The target was a mechanosensitive ion channel from Methanoculleus, possibly represented here by only one of its domains. Channels of this kind open in response to membrane tension. The binder was a nanobody of 124 residues. Both chains are numbered sequentially from their first residue, so the binder's numbers follow no antibody scheme.

Target sequence: MVTLPNSKVSSSVIVNYALPDVKLKIKIPISAAYGSDIKRVKEILIEIGCEAAARSKYVLSDPAPSAYFLEFGASSLDFMLIIWARAFNLAWDVQDYVNTRVYERFAEEGIEIPFPQMDVHMRE

Starting design: QVQLQESGGGLVQAGGSLRLSCTVSGRTSSVYAMGWFRQAAGKGREFVAAMYLLSGRTYHTDSVKGRFTISKDSAKNTMYLQMNSLKPEDTAVYYCAHLLRVSGSTSDAEADNWGQGTQVTVSS

This is the structural model for those sequences.
């Protein structure tokens, strides 16, 4: 009979059953002014995603953060930062951190945050 | 487990140059920001320079701007600090660090892993 350490096997099994391995996408939209360097914006977003993972027990480092340039908006270049987390109820805290860091990093890097234009008037 | 090894310190005359190296091993995919700090005898650790490894954005403390340049060689997993126009007040133990966040006012509280340090001595 193979005797595994009961504490090791029990800890592994209990952790797996007591804390389901739920991975949740947090999708954070970010916009930059036309003329911005798309590659640099993506790099900055990924770096901020890595900060969030290192600073929050709820944000996963695997899967790693990813950033996508989604579309040419009416007055902005529109991106999506995707980070992964294991808790729904903290998505606002993560989004708050990311948005704050985007504001700071864009200012440092000379990337302009666009102001809404006519497209803010909603579809009629 | 990220491991950091500094090299390149030594004795140099005022006005001279040194290049410090910091080689990163272990879980290098989790390393996204790094920097250099220094500690003169009887003083606390002070920030010198830092960079984000993906975007290449760099920061330097005012006293070293124009004299020190931080850079990287991603193929060698190595970060460098090129120190030119050295002054006696640059004498210190220099440490490389993995940083959780980088800004113009990065403090040692943002570091979660340190090298052993390398002595730089600048004689007048």

Every structure and every outcome below was computed by a structure prediction model; nothing was measured at the bench.

In its modelled pose, the starting design sat on a helical surface of the target rich in glutamates and arginines. From CDR1, Y32 packed on target C50 and E51. In CDR2, Y52 packed on E47 and R105 and hydrogen-bonded to E51 and R101, L54 lay against E43, I46 and E47, and S55 bonded to E47 through both backbone and side chain. R57 formed a salt bridge with E109, and Y59 met E108. In CDR3, L100 packed on A54, while the binder's R101 paired with target E104 but lay close to two like charges, target R55 and R101. This design was the first incumbent.

### Y32N, S55G and L100K

Introduced together into the binder, Y32N, S55G and L100K gave a predicted affinity that was severely compromised, and the starting design remained the incumbent. The substitutions replaced the CDR1 tyrosine on C50 and E51, the CDR2 serine bonded to E47, and the CDR3 leucine on A54. The model settled on no reliable pose, so the new contacts could not be read. One plausible factor is that glycine has no side chain with which to replace serine's hydrogen bond to E47.

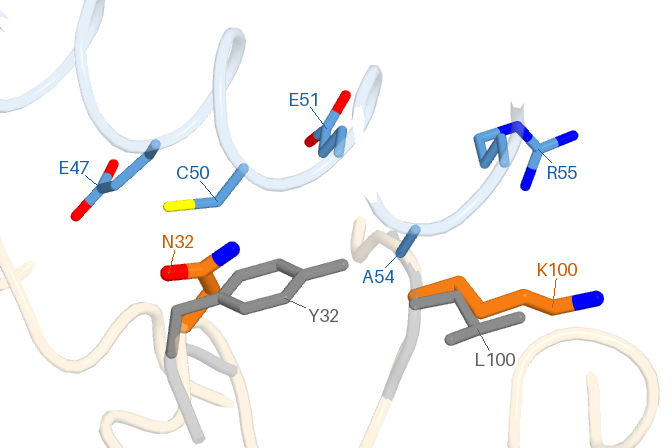
Close-up of Y32N and L100K, with the old side chains in gray, the new ones in orange and target residues E47, C50, E51, A54 and R55 in blue; the variant is laid onto the earlier design's pose. The close-ups each come from a single predicted structure, whose polar contacts are dashed; some don't hold up in repeat predictions, and the text doesn't count them.

### Y52G, L100F and R101M

Scoring Y52G, L100F and R101M suggested much poorer binding to the target, and the incumbent stayed in place. Y52 had packed on E47 and R105 and hydrogen-bonded to E51 and target R101; L100 had rested on A54; the binder's R101 had held its salt bridge with E104. The replacements could not be placed with confidence. Glycine at 52 removes both the ring and the hydroxyl of tyrosine, which may have contributed, though the three changes cannot be separated.

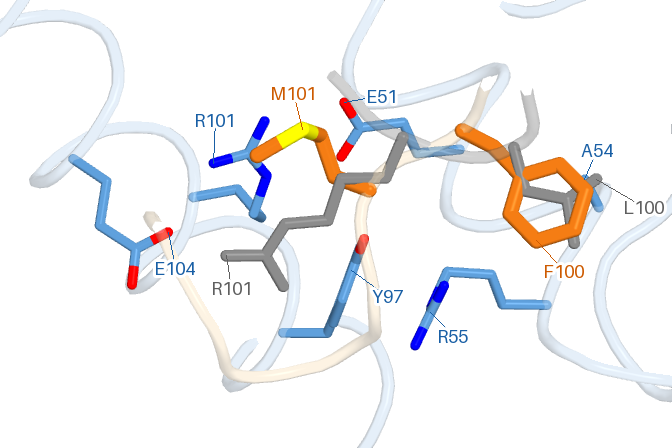
Close-up of R101M and L100F, laid onto the earlier design's pose, with target residues E51, A54, R55, Y97, R101 and E104.

### V31A, L100I and R101F

Once V31A, L100I and R101F were made, the binder was predicted to grip the target more tightly than the incumbent did, and this variant took its place. V31, in CDR1, had no steady contact before or after. I100 kept the packing on A54 and added R55. F101 gave up the salt bridge with E104 but packed on E51, R55 and target R101. Removing a positive charge from beside those two arginines probably helped. Elsewhere, Y52 exchanged its hydrogen bonds to E51 and R101 for one to R105.

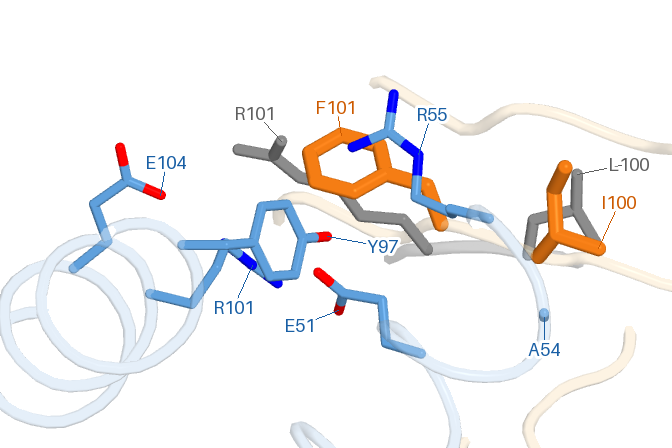
Close-up of R101F and L100I with target residues E51, A54, R55, Y97, R101 and E104.

### S30D, Y32V and E110Q

When S30D, Y32V and E110Q were introduced, the modelled complex with the target was weaker, and the incumbent was retained. Y32 had packed on C50 and E51 and hydrogen-bonded to E51; V32 made no steady contact. In CDR3, E110 had formed a salt bridge with R55, which Q110 lost. S30 had only grazed C50, and D30 did not touch the target steadily. A31 gained packing on I46, E47 and C50, evidently without making up the difference. Valine's lack of a ring and hydroxyl is a likely part of the cause.

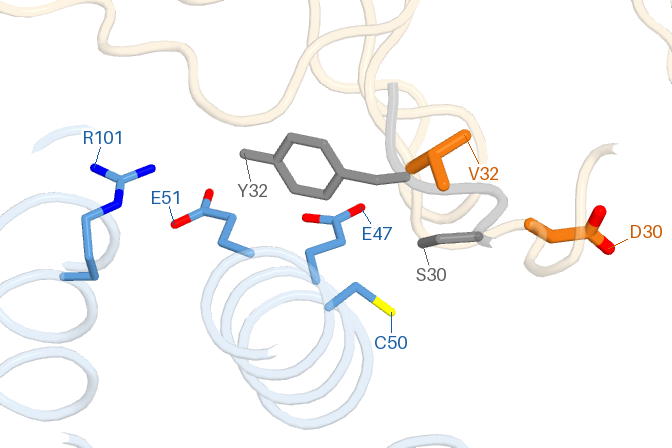
Close-up of Y32V and S30D with target residues E47, C50, E51 and R101.

### Y52R, I100V and S105K

The variant carrying Y52R, I100V and S105K, set against the incumbent, was predicted to be a far weaker binder of the target and was not carried forward. Y52 had packed on E47 and R105 and bonded to R105; I100 had packed on A54 and R55; S105, in CDR3, had met E108 through backbone and side chain. No trustworthy pose emerged for the replacements. An arginine at 52 would bring positive charge towards target R105, which may have been unfavourable.

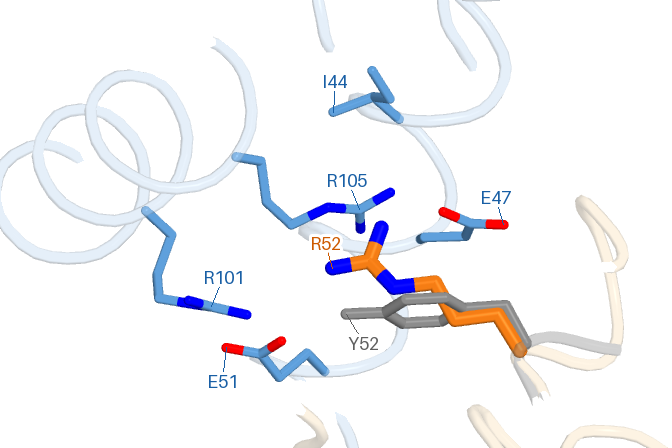
Close-up of Y52R, laid onto the earlier design's pose, with target residues I44, E47, E51, R101 and R105.

### S30N, F101G and V102I

It was S30N, F101G and V102I whose consequences were computed next: predicted binding worsened greatly, and the incumbent stood. F101 had packed on E51, R55 and target R101, and V102 had bonded to target R101 through its backbone; S30 had little contact to lose. The variant's own contacts were too uncertain to interpret. Glycine offers no side chain to fill the place of phenylalanine, a probable contributor.

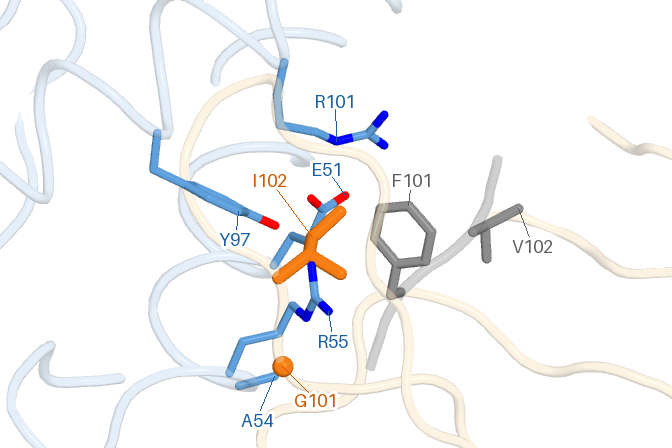
Close-up of V102I and F101G, laid onto the earlier design's pose, with target residues E51, A54, R55, Y97 and R101.

### S29N, S30D and D112K

Introduced into the binder, S29N, S30D and D112K gave a predicted affinity that was badly compromised, leaving the incumbent unchanged. All three positions were peripheral. S29 lost a marginal contact with target S61, D30 lightly touched C50 and S61, and K112, in CDR3, only brushed A54. Elsewhere, S105 lost its side-chain hydrogen bond to E108 and its packing there, while Y52 gained a bond to target R101. These modest shifts do not readily explain so large a loss.

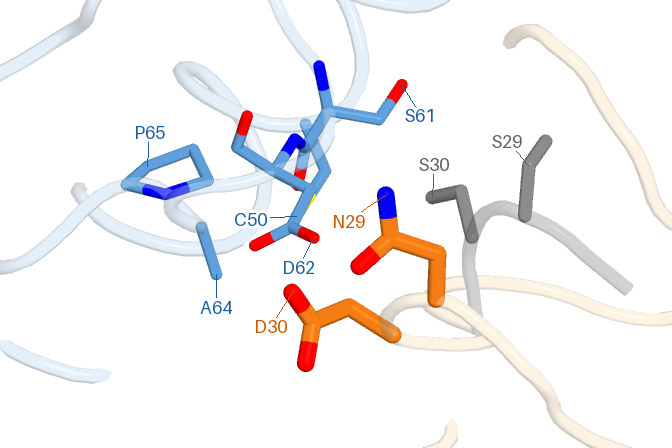
Close-up of S30D and S29N with target residues C50, S61, D62, A64 and P65.

### Y32K, L54Y and Y59K

Scoring Y32K, L54Y and Y59K suggested much poorer binding to the target, and the incumbent was kept. Y32 had packed on C50 and E51, L54 on E43, I46 and E47, and Y59 had hydrogen-bonded to E108. The altered side chains had no dependable placement. Both lysines would lie near glutamates, so charge alone does not explain the result; the loss of two aromatic rings may have mattered more.

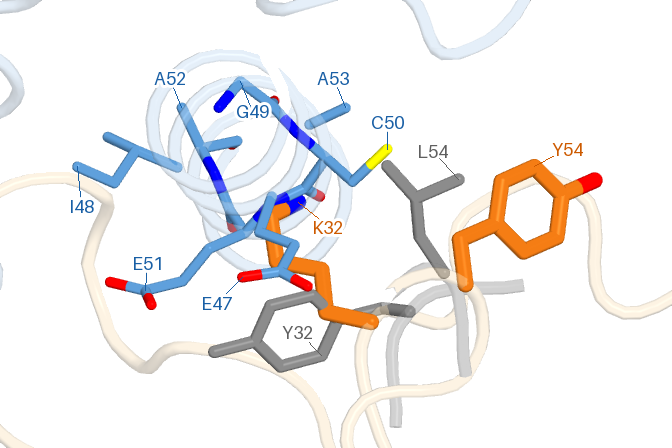
Close-up of Y32K and L54Y, laid onto the earlier design's pose, with target residues E47, I48, G49, C50, E51, A52 and A53.

### S30N, L99M and S107G

Once S30N, L99M and S107G were made, the binder was predicted to hold the target more tightly than the incumbent did, and this variant replaced it. N30 exchanged a faint contact with C50 for one with target S61, M99 in CDR3 only just reached A54, and position 107 had no steady contact in either design. L54 no longer packed on E47. The contacts do not account for the improvement.

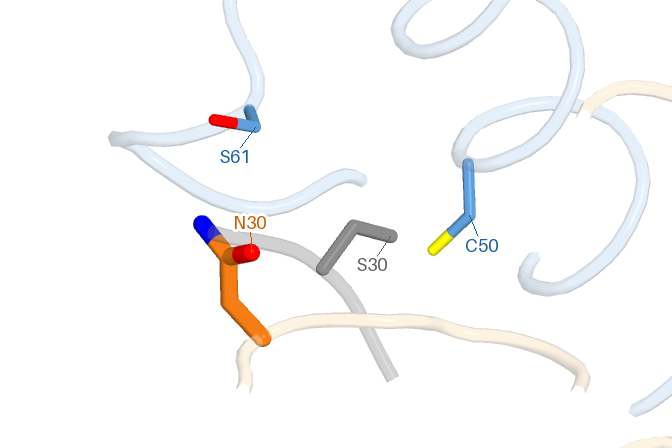
Close-up of S30N with target residues C50 and S61.

### Y52R, L54R and I100G

When Y52R, L54R and I100G were introduced, the modelled complex with the target was much weaker, and the incumbent remained. Y52 had packed on E47 and R105 and bonded to R105, L54 had packed on E43 and I46, and I100 on A54 and R55. No firm pose was available for comparison. Glycine at 100 cannot supply the side-chain packing that isoleucine gave, which may be one part of the loss.

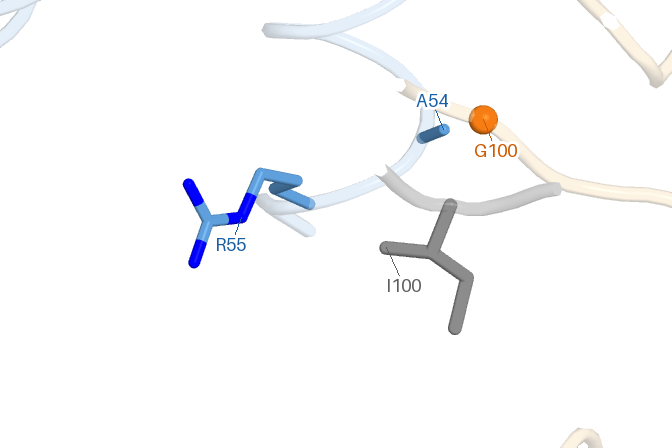
Close-up of I100G, laid onto the earlier design's pose, with target residues A54 and R55.

### Y32G, Y59T and F101L

The variant with Y32G, Y59T and F101L, set against the incumbent, was predicted to be a far weaker binder of the target and was set aside. Y32 had packed on C50 and E51, Y59 had bonded to R105 and E108, and F101 had packed on E51, R55 and target R101. The replacements could not be located reliably. Each substitution removed an aromatic ring, and that shared loss is a reasonable, though unisolated, explanation.

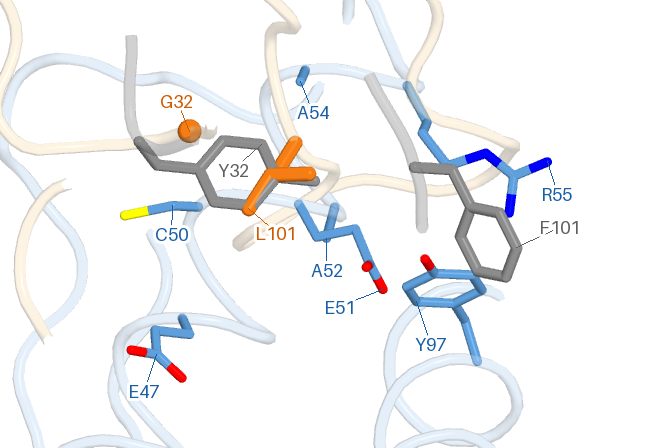
Close-up of F101L and Y32G, laid onto the earlier design's pose, with target residues E47, C50, E51, A52, A54, R55 and Y97.

### N30S, I100R and V102I

It was N30S, I100R and V102I whose consequences were computed here: predicted binding improved, and the variant became the incumbent. S30 lost only the slight touch on target S61. R100 still packed on R55, and its side chain now hydrogen-bonded to the backbone of A54. I102 kept the backbone bond to target R101. The new bond, which isoleucine's hydrocarbon side chain could not make, probably helped despite the nearby positive charge of R55.

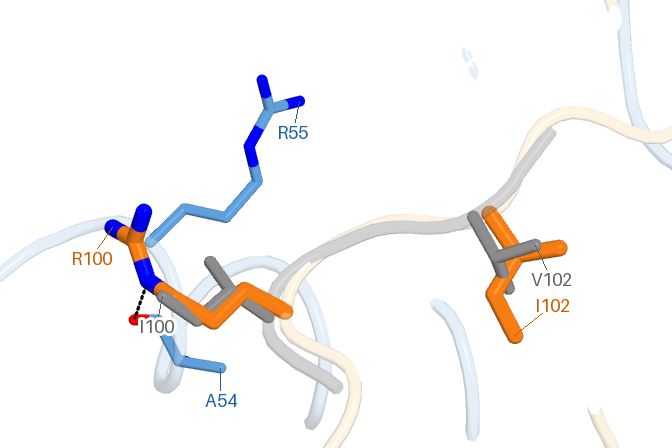
Close-up of I100R and V102I with target residues A54 and R55.

### R57S, G104V and S105N

Introduced into the binder, R57S, G104V and S105N gave a predicted affinity that was severely compromised, and the incumbent stayed. R57 had formed a salt bridge with E109 and bonded to the backbone of E108; S57 kept only hydrogen bonds, to R40 and E109. V104 retained its backbone bond to E108 and packed there, but N105 lost its own backbone bond to E108. Serine's lack of charge, which rules out the salt bridge, was a likely contributor.

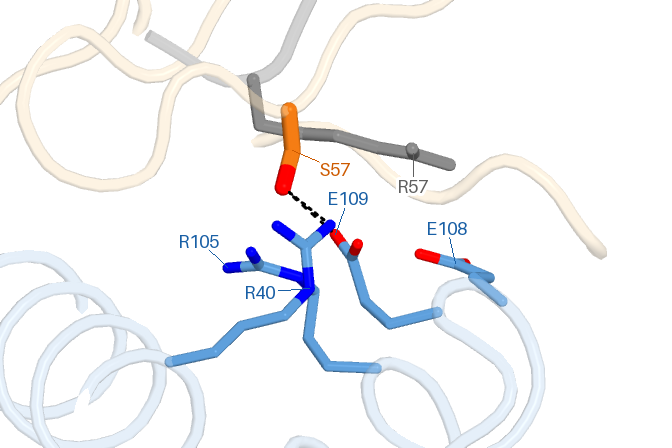
Close-up of R57S with target residues R40, R105, E108 and E109.

### R100I, G107T and D108P

Scoring R100I, G107T and D108P suggested much poorer binding to the target, and the incumbent held its place. I100 lost the hydrogen bond to the backbone of A54 and merely grazed E51 and R55. Positions 107 and 108, both in CDR3, had no steady contact before or after. F101 also stopped packing on R55. Isoleucine's inability to hydrogen-bond through its side chain fits the loss at 100, but the other two changes may have contributed.

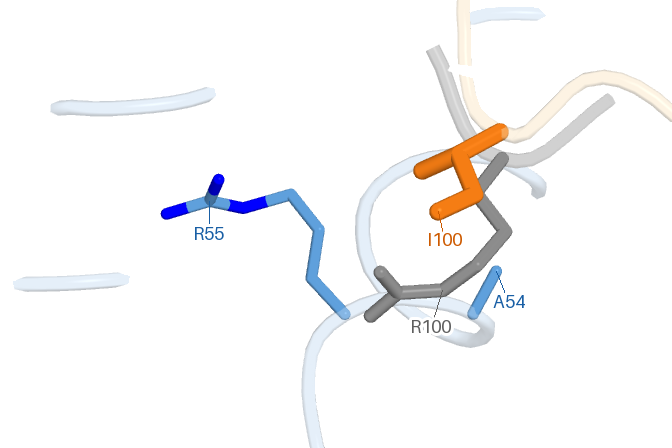
Close-up of R100I with target residues A54 and R55.

### S55L, I102A and S105W

Once S55L, I102A and S105W were made, the binder was predicted to grip the target far more loosely than the incumbent did, and it was not adopted. S55 had packed on E43 and bonded to E47 through backbone and side chain, I102 had bonded to target R101 through its backbone, and S105 had done likewise with E108. The new arrangement could not be resolved. Leucine cannot replace serine's side-chain hydrogen bond, a probable part of the cost.

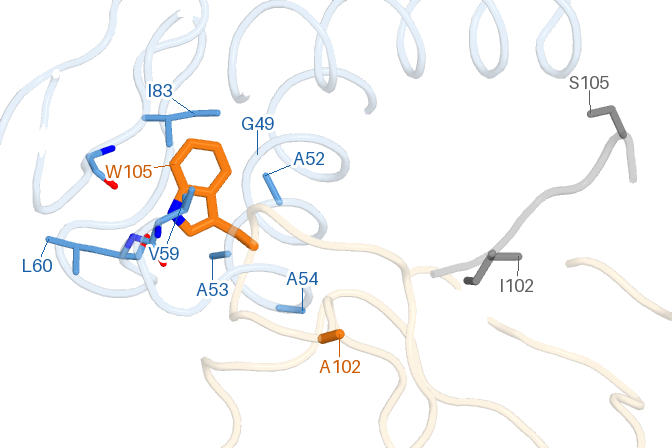
Close-up of S105W and I102A, laid onto the earlier design's pose, with target residues G49, A52, A53, A54, V59, L60, I83 and W84.

### L54Q, R57E and E110S

When L54Q, R57E and E110S were introduced, the modelled complex with the target was much weaker, and the incumbent was unchanged. L54 had packed on E43 and I46, R57 had paired with E109, and E110 had paired with R55. The variant yielded no pose secure enough to read. Reversing the charge at 57 would set a glutamate near E108 and E109, where repulsion is the likely result.

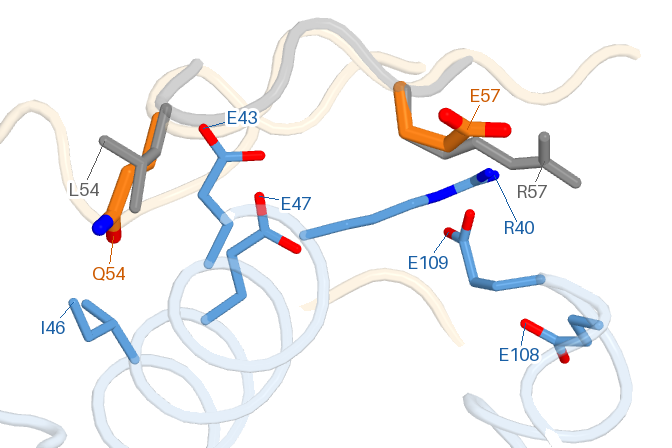
Close-up of R57E and L54Q, laid onto the earlier design's pose, with target residues R40, E43, I46, E47, E108 and E109.

### The final design

The best design overall was the variant that introduced N30S, I100R and V102I. Relative to the start it carried V31A, L99M, L100R, R101F, V102I and S107G, with position 30 back to serine. It was predicted to bind far better than the starting design, in a confidently modelled pose.

Final design: QVQLQESGGGLVQAGGSLRLSCTVSGRTSSAYAMGWFRQAAGKGREFVAAMYLLSGRTYHTDSVKGRFTISKDSAKNTMYLQMNSLKPEDTAVYYCAHMRFISGSTGDAEADNWGQGTQVTVSS

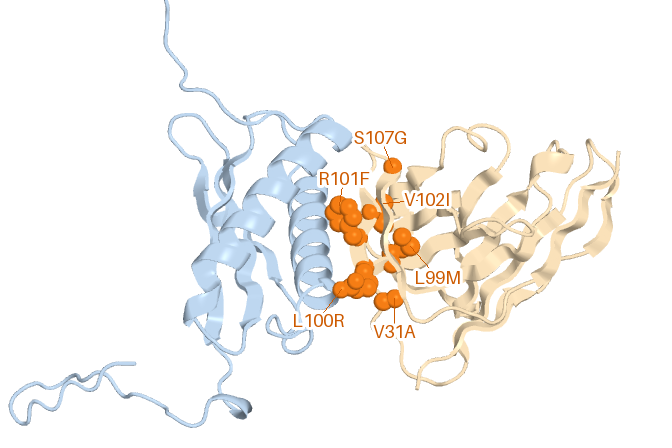
The whole final complex, with the target in pale blue, the binder in pale orange and the side chains that differ from the start as orange spheres.

### What this target wants from a binder

The predictions favor a binder that matches the target's charges and keeps its aromatic contacts. At 57, arginine suited E109, and neither serine nor glutamate served as well. At 110, glutamate paired with R55, and both neutral replacements accompanied losses. Tyrosines at 32, 52 and 59 were never replaced successfully, nor was L54 on E43 and I46, nor the serines at 55 and 105 beside E47 and E108. These substitutions always came in groups, so the cost of each remains uncertain.

In CDR3, phenylalanine at 101 was favored beside R55 and target R101, where arginine brought like charge and glycine or leucine appeared in weaker variants. Position 100 did best as arginine, reaching the backbone of A54, although isoleucine had served in earlier incumbents. Isoleucine at 102 appeared in both a stronger and a weaker variant, so its own effect is unclear, as is that of asparagine at 30. The predictions advise against removing side chains at the central contacts, placing negative charge near E108 and E109, or assuming that a lysine or arginine near a glutamate will help by charge alone.